Mutations in a nanobody directed at a bacterial N-acetyltransferase domain

An exposed phenylalanine on a β-strand, flanked by tryptophan and histidine, marked the binding site on this bacterial N-acetyltransferase domain-containing protein. All structures and binding outcomes reported here came from computation, and none was measured.

Target sequence: MALTIRAADAADLPGLRALFLATRRETYPWLAPDSLREADLDAQTEGERLWVALGAGDELAGFVSLWQPDGFIHHLYVGRDWRRQGVARALLRALPGWPATRYRLKCLRRNAAALAFYQACGFVEMGAGTGEDGDYLLLESRGDLPLGAEA

Starting nanobody: QVQLQESGGGLVMTGGSLRLSCAVSGRNLRFYTFAWFRQAPGKEREFVSGMIPYFGFTYSADSVKDRFTISRDKTKNTVYLQMNSLKPEDTAVYYCAASKSLFPSKASSPSDYDYWGQGTQVTVSS

Computed backbone of the complex, before any changes:
């Protein structure tokens, strides 16, 4: 799979808004249509840095958003047709200072697939709690396995 | 860019209750941590109670954990400190503080907080 990973710029915003909206509609189909808007991306990523993954034909495959003051990964979204093709791993590897710089994220305890993925990327549990979306684990990156790491 | 303003202080009898309010103004507060500190005359500023709203986490100093509760009203952008069973040793100026960090290294240290209110006086009499 040939992916291009780069920092997002203003020209990417229309595609990012569409991907964000489409992914949230898949995740929350019970919500009223007017409760999910493209502008939700802007509110959800205000003050954050974004990187995009582009696939064949420069199609937007996914993105990651980072709250840089804490090294906190807020969003890591991969488009439906791009899943299980290494997009999320490539996005993580593009973060500043990866893998020596440690990053943290929140993952729902019940999301076994995501937990397995983060563990394969070198994340370890460092805490737990309960938030609005349920029980979560707080994970922290502890390195990368260059030759053995596959997404 | 964050401004904090405390209110609700005053004189209260031993055993009484008081609720302090901290009006918070600013943008991008999603990942902020909030805390209350207090300073009695001749003493250093000490931690009272704090919260990390994004994680649903609260924490309090041992001396107040069974009597004081920190909370937040997202719609009014206000942080509260509910103080019950007040004692004369609770007499102090109470400060609201905020940090731009989800992971303060010393949650109880004033050095971890970037923004401070002007304080509100609480006096507990016998």
């Amino acid at each position: 799979m040939a992916l291009t990973i780069r920092a997002a710029d203003a020209a990417d915003l229309p595609g990012l808004r569409a991907l964000f909206l489409a992914t949230r509609r898949e995740t929350y189909p019970w919500l009223a249509p007017d409760s999910l808007r493209e502008a939700d991306l802007d509110a959800q990523t205000e003050g954050e840095r974004l990187w995009v993954a582009l696939g064949a034909g420069d199609e937007l495959a996914g993105f990651v958003s980072l709250w840089q003051p804490d090294g906190f990964i807020h969003h890591l979204y991969v488009g439906r047709d791009w899943r299980r093709q290494g997009v999320a791993r490539a996005l993580l590897r593009a973060l500043p200072g990866w893998p020596a710089t440690r990053y943290r994220l929140k993952c729902l305890r019940r999301n076994a697939a995501a937990l397995a993925f983060y563990q394969a990327c070198g994340f370890v549990e460092m805490g737990a709690g309960t938030g609005e979306d349920g029980d979560y684990l707080l994970l922290e990156s502890r390195g990368d396995l260059p030759l053995g790491a596959e997404a | 860019q964050v401004q904090l303003q405390e209110s609700g202080g005053g004189l209260v009898m031993t055993g009484g209750s008081l609720r302090l309010s901290c009006a918070v103004s600013g943008r991008n507060l999603r990942f902020y941590t909030f805390a209350w500190f207090r300073q009695a005359p001749g003493k250093e500023r000490e931690f009272v109670s704090g919260m990390i709203p994004y994680f649903g986490f609260t924490y309090s100093a041992d001396s107040v954990k069974d009597r004081f509760t920190i909370s937040r009203d997202k719609t009014k952008n206000t942080v509260y400190l509910q103080m019950n069973s007040l004692k004369p040793e609770d007499t102090a100026v109470y400060y609201c503080a905020a940090s731009k960090s989800l992971f303060p290294s010393k949650a109880s240290s004033p050095s971890d907080y970037d923004y401070w209110g002007q304080g509100t006086q609480v006096t507990v009499s016998s």

Residues were numbered sequentially along each chain, without an antibody numbering scheme. The nanobody's three binding loops converged on that phenylalanine, target Phe72. CDR1 also reached target Glu46, CDR2 reached Tyr136, and CDR3 reached Asp70. Each round mutated the nanobody's best sequence so far, called the parent sequence, and was compared with it.

Round 1. With p.Phe55Leu in CDR2 and p.Ala107Trp in CDR3, the design outperformed the starting sequence in silico, and both mutations were carried forward. Leu55 kept its packing and backbone hydrogen bond with target Tyr136, but lost the ring's contacts with Phe72, Lys106 and Leu138. Neither residue at position 107 touched the target consistently. Binder Tyr32 and Lys100 newly engaged target Trp67, which may have helped, although neither mutation could be credited alone.

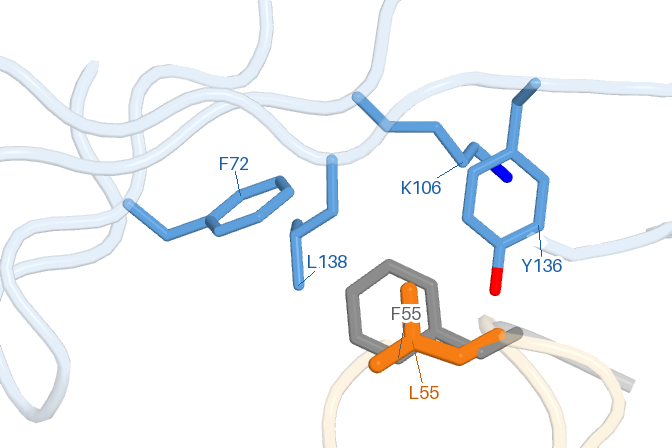
Close-up of p.Phe55Leu near target Phe72, Lys106, Tyr136 and Leu138, with the old side chain gray, the new one orange and target residues blue. Only one of the repeated predictions is pictured each time, with dashes for its possible hydrogen bonds; the text counts only contacts that most of the models share.

Round 2. Combining p.Asn28Tyr in CDR1 with p.Leu55Tyr made the modelled interaction far weaker, and the parent sequence was kept. Asn28 had rested against target Glu46, and Leu55 against Tyr136. The variant could not be placed reliably, so the effects of the two larger side chains were unresolved.

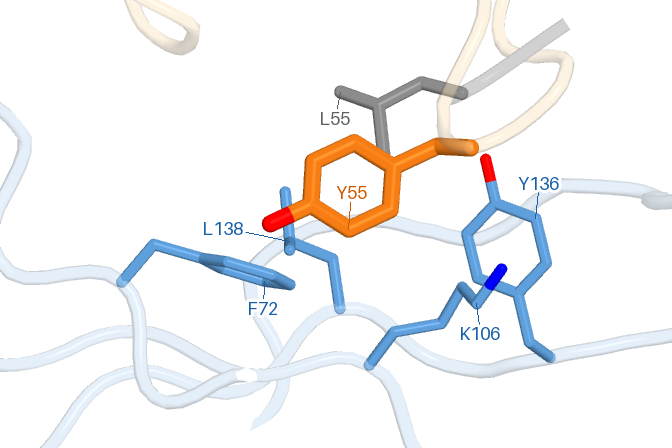
Position 55 with p.Leu55Tyr, beside target Phe72, Lys106, Tyr136 and Leu138.

Round 3. The CDR2 mutation p.Tyr54Ile underperformed by a wide margin in silico and was discarded. Isoleucine kept the backbone hydrogen bond to target Lys106, but traded packing against Phe72 and Lys106 for contact with His74. Binder Arg30 shifted from target Gln44 and His74 toward Glu46 and Glu48, while binder Asn28 lost its contact with Glu46. A flat ring probably bridged Phe72 and the lysine's hydrocarbon chain better than a short, branched side chain.

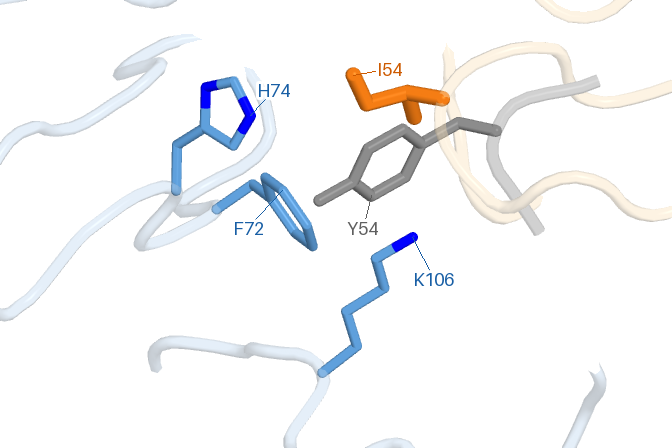
The p.Tyr54Ile mutation with target Phe72, His74 and Lys106.

Round 4. The modelled interaction got stronger with p.Phe57Lys in CDR2, which entered the parent sequence. Phenylalanine had only grazed target Ala128 and Tyr136, whereas lysine formed a hydrogen bond to the Ala128 backbone. A flexible donor appeared to suit this strand better than a poorly buried ring.

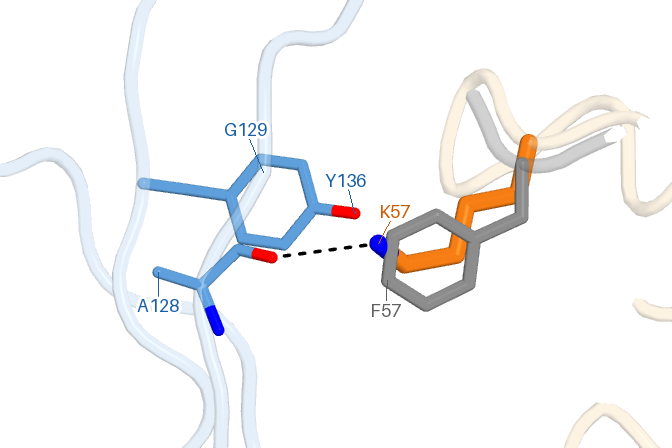
The p.Phe57Lys mutation beside target Ala128, Gly129 and Tyr136.

Round 5. Introducing p.Lys100Arg in CDR3 left the modelled interaction essentially unchanged, and lysine was retained. Arginine preserved the positive charge and the backbone hydrogen bond to target Trp67. Its added contact with target Pro69 brought no evident benefit.

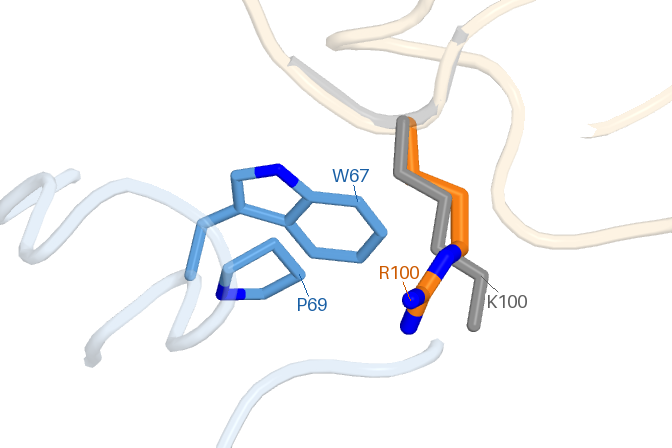
Close-up of p.Lys100Arg with target Trp67 and Pro69.

Round 6. A design carrying p.Arg30Leu in CDR1 severely underperformed in silico and was set aside. Arg30 had hydrogen-bonded to the backbone of target Ala43 while lying against Gln44 and His74. No dependable binding geometry emerged for the variant. Leucine lacks arginine's reach and side-chain donors, a plausible reason for the loss.

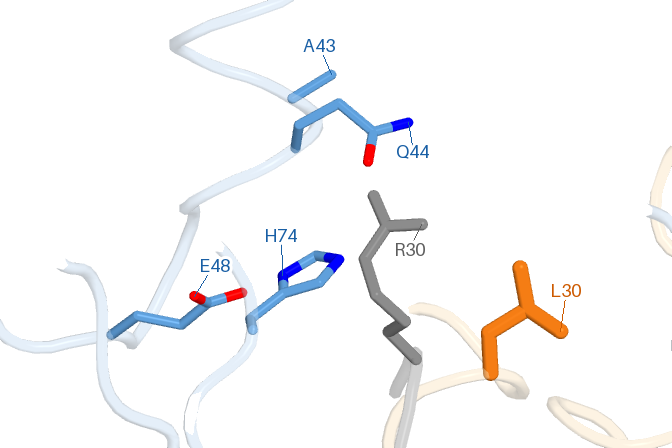
The p.Arg30Leu variant overlaid on the parent complex, with target Ala43, Gln44, Glu48 and His74.

Round 7. Together, p.Asn28Gln, p.Ser101Glu and p.Phe103Tyr made the modelled interaction much weaker and were not adopted. Asn28 had touched target Glu46 and Gly47. In CDR3, Ser101 had hydrogen-bonded to target Asp70, and Phe103 had covered Asp70, Phe72 and Arg104. Repulsion between the new glutamate and Asp70 was conceivable, but the variant's placement was uncertain and no mutation was isolated.

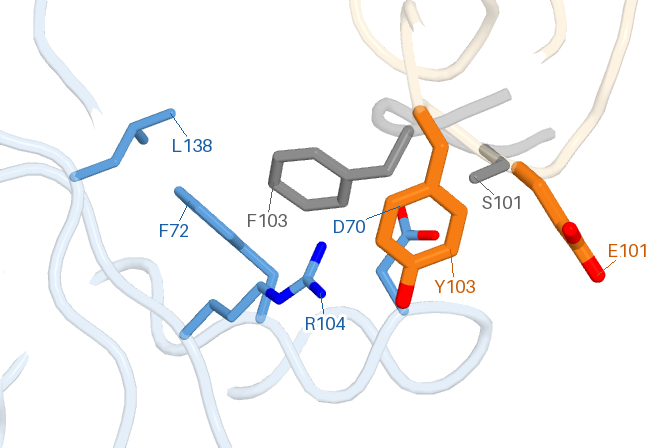
The p.Phe103Tyr and p.Ser101Glu mutations overlaid on the parent complex, near target Asp70, Phe72, Arg104 and Leu138.

Round 8. With p.Tyr32Phe in CDR1, the design matched the parent sequence in silico and did not replace it. Either ring lay against target Trp67, which binder Asn28 now also touched. The tyrosine hydroxyl seemed dispensable.

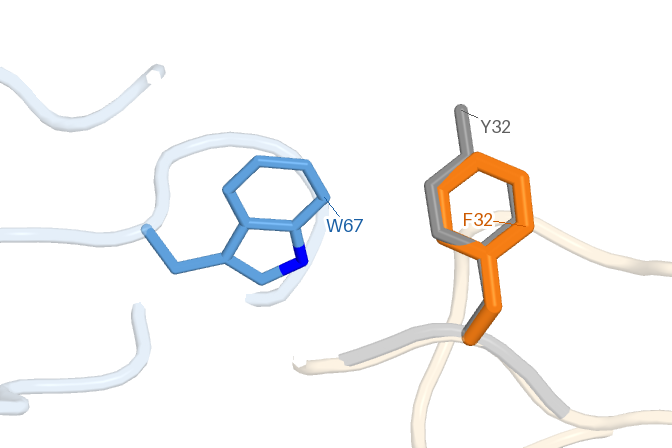
The p.Tyr32Phe mutation next to target Trp67.

Round 9. The modelled interaction stayed about level after p.Phe103Met, so phenylalanine remained. Methionine made no persistent contact where the ring had met target Asp70, Phe72 and Arg104. Binder Leu102 also lost its backbone hydrogen bond to Asp70, while binder Asn28 gained contact with target Trp67. The contacts did not readily explain this tolerance.

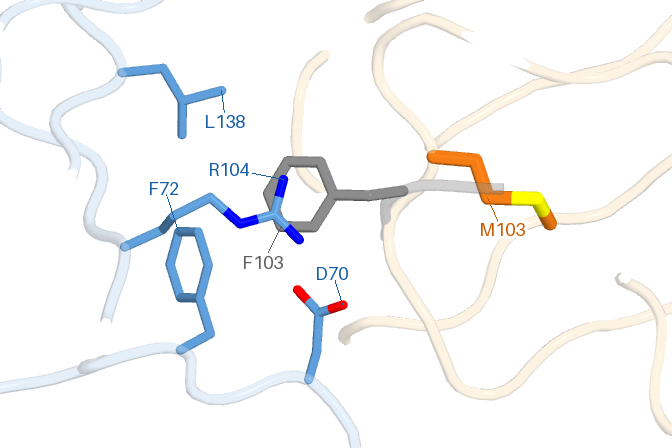
Close-up of p.Phe103Met with target Asp70, Phe72, Arg104 and Leu138.

Round 10. The combination of p.Arg27Tyr in CDR1 with p.Tyr54Leu and p.Leu55Pro greatly underperformed in silico and was dropped. It removed the charge paired with target Glu46 and the ring lying on Phe72 and Lys106. Proline, which has no amide hydrogen and restricts the backbone, may also have disturbed the hydrogen bond to target Tyr136. The predicted complex was too uncertain to separate these possibilities.

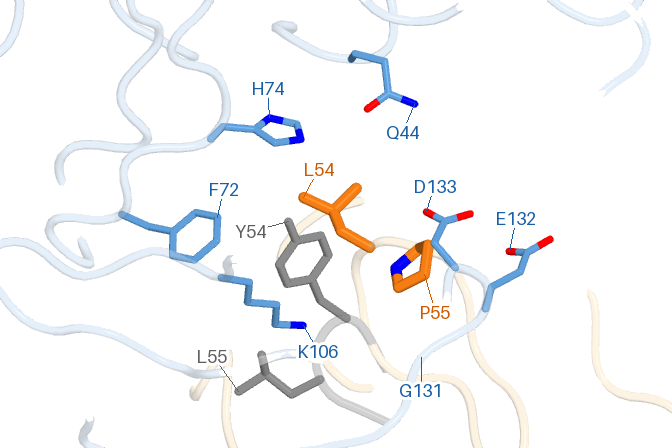
The p.Tyr54Leu and p.Leu55Pro mutations near target residues including Phe72, His74, Lys106 and Glu132.

Round 11. With p.Asn28Tyr, p.Leu55Val and p.Ser101Tyr, the modelled interaction got far weaker, and the parent sequence stood. Tyr28 added target Trp67 to its contacts with Glu46 and Gly47. Val55 held target Tyr136 but fell short of Leu138, which leucine reached in the parent. Tyr101 leaned on target Pro69 in place of serine's hydrogen bond to Asp70, and packing on Asp70 passed from binder Phe103 to Leu102. The new aromatic contacts apparently did not offset the losses.

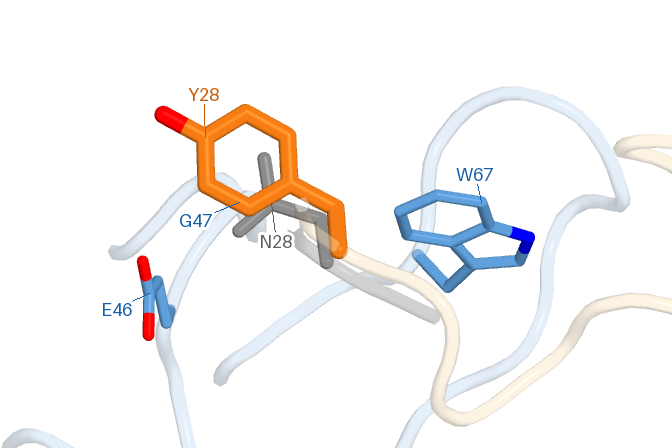
The p.Asn28Tyr mutation with target Glu46, Gly47 and Trp67.

Round 12. A variant bearing p.Arg27Lys, p.Arg30Asp and p.Tyr54Phe fell far below the parent sequence in silico and was not kept. Its orientation on the target was unresolved. Lys27 preserved the charge that had paired with target Glu46, and Phe54 the ring that had covered Phe72. Asp30, a short acid replacing the donor to target Ala43 near an acidic loop, was the likeliest cause given round 6.

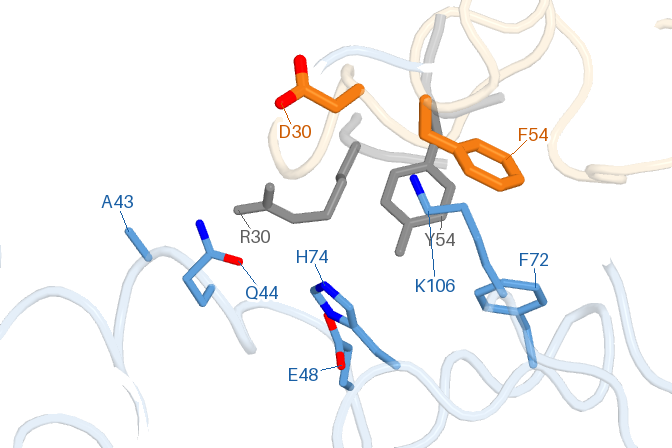
The p.Tyr54Phe and p.Arg30Asp mutations overlaid on the parent complex, with target Ala43, Gln44, Glu48, Phe72, His74 and Lys106.

Round 13. The set p.Tyr32Asn, p.Lys100Arg and p.Leu102Ile outperformed the parent sequence in silico, and all three were carried forward. Asn32 gave up contact with target Trp67, while Arg100 packed against that residue and kept its backbone hydrogen bond. Like leucine, Ile102 bonded to target Asp70 through its backbone and touched Phe72. Binder Asn28 lost contact with target Gly47. Because p.Lys100Arg alone had been neutral, the smaller residue 32 may have made room for arginine, though this was not tested separately.

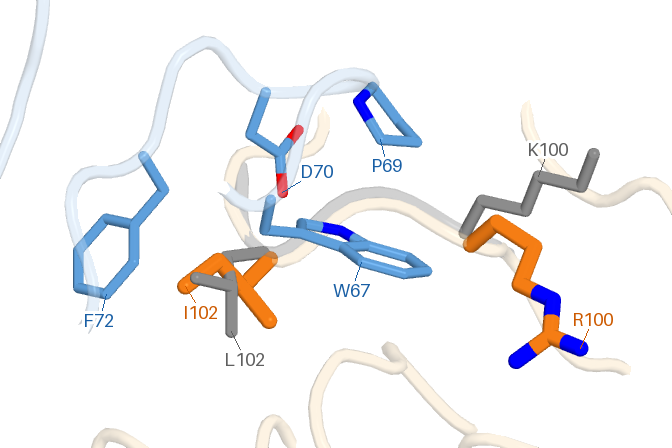
The p.Lys100Arg and p.Leu102Ile mutations with target Trp67, Pro69, Asp70 and Phe72.

Round 14. The modelled interaction got weaker with p.Phe103Ile, which was discarded. Ile103 exchanged packing on target Asp70, Phe72 and Arg104 for contact with Leu138 and a backbone hydrogen bond to Asp70. Binder Ile102 gained packing on target Trp67 and Asp70, but Arg100 slid from Trp67 toward Pro69, Ser101 lost its bond to Asp70, and Phe31 left Phe72. Since methionine had been tolerated in an earlier parent, loop distortion by the β-branched side chain seemed likelier than a need for the ring.

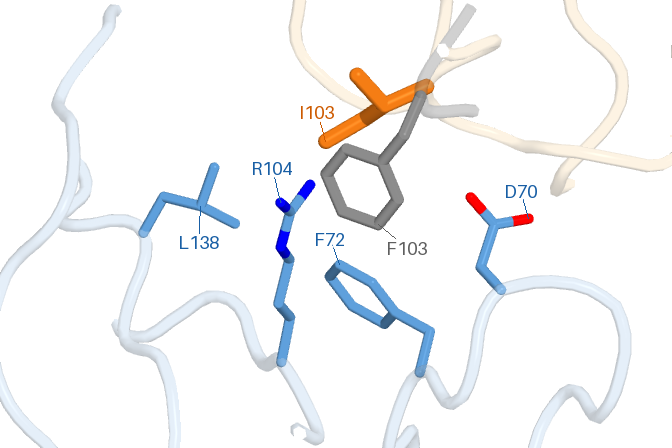
Close-up of p.Phe103Ile beside target Asp70, Phe72, Arg104 and Leu138.

Round 15. Making p.Arg30Ile, p.Leu55Tyr and p.Arg100Ser together produced a design that heavily underperformed in silico and was set aside. The replaced residues had engaged the target at Ala43, Gln44 and His74, at Tyr136 and Leu138, and at Trp67, respectively. No reliable complex was obtained, and losing Arg30 may have been enough to explain the result.

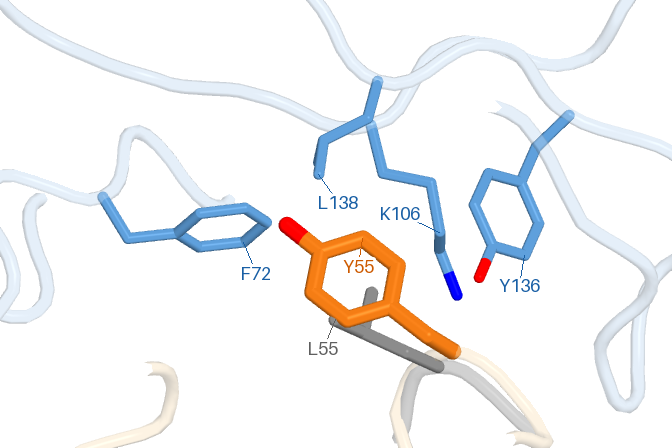
The p.Leu55Tyr mutation overlaid on the parent complex, with target Phe72, Lys106, Tyr136 and Leu138.

Round 16. Pairing p.Arg27Tyr with p.Arg100Met left the modelled interaction much weaker, and the parent sequence was retained. Met100 preserved both the packing and the backbone hydrogen bond with target Trp67. Tyr27 lost the salt bridge to target Glu46 and found no lasting partner, and the nanobody shifted on the target. The contacts pointed toward position 27, although both mutations removed positive charge.

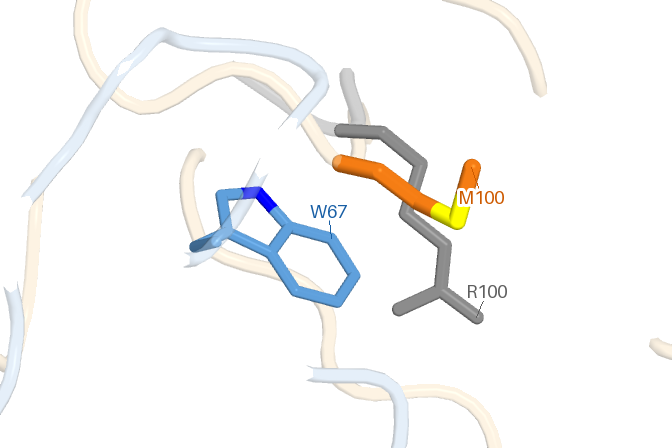
The p.Arg100Met mutation next to target Trp67.

The best design was that of round 13, carrying p.Tyr32Asn, p.Phe55Leu, p.Phe57Lys, p.Lys100Arg, p.Leu102Ile and p.Ala107Trp. It far outperformed the starting nanobody in silico, and its interface was predicted with confidence.

Final nanobody: QVQLQESGGGLVMTGGSLRLSCAVSGRNLRFNTFAWFRQAPGKEREFVSGMIPYLGKTYSADSVKDRFTISRDKTKNTVYLQMNSLKPEDTAVYYCAASRSIFPSKWSSPSDYDYWGQGTQVTVSS

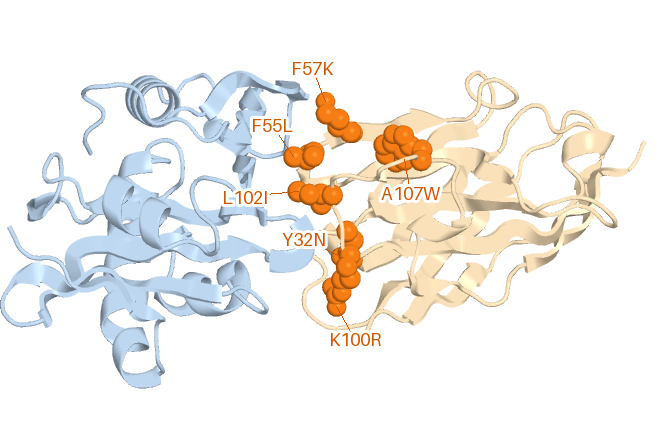
The whole final complex, with the target pale blue, the nanobody pale orange and side chains that differ from the start shown as orange spheres.

Overall, the predictions favored hydrophobic cover for target Phe72, supplied by binder Tyr54, Phe31, Ile102 and Phe103. Single mutations most clearly supported a ring at position 54, arginine at 30 for the target Ala43 backbone, and lysine at 57 for the Ala128 backbone. Less directly, the results favored binder Arg27 opposite target Glu46, Leu55 against Tyr136 and Leu138, Arg100 on Trp67, and a small hydrogen-bonding residue at 101 beside Asp70. The salt bridge from framework Lys74 to target Glu132 was present but untested, as was the role of binder Phe31. The predictions argued against hydrophobic or acidic residues at binder position 30 and isoleucine at 54 or 103. Tyrosine at 27, 28, 55 or 101 also fared poorly, though only ever alongside other mutations.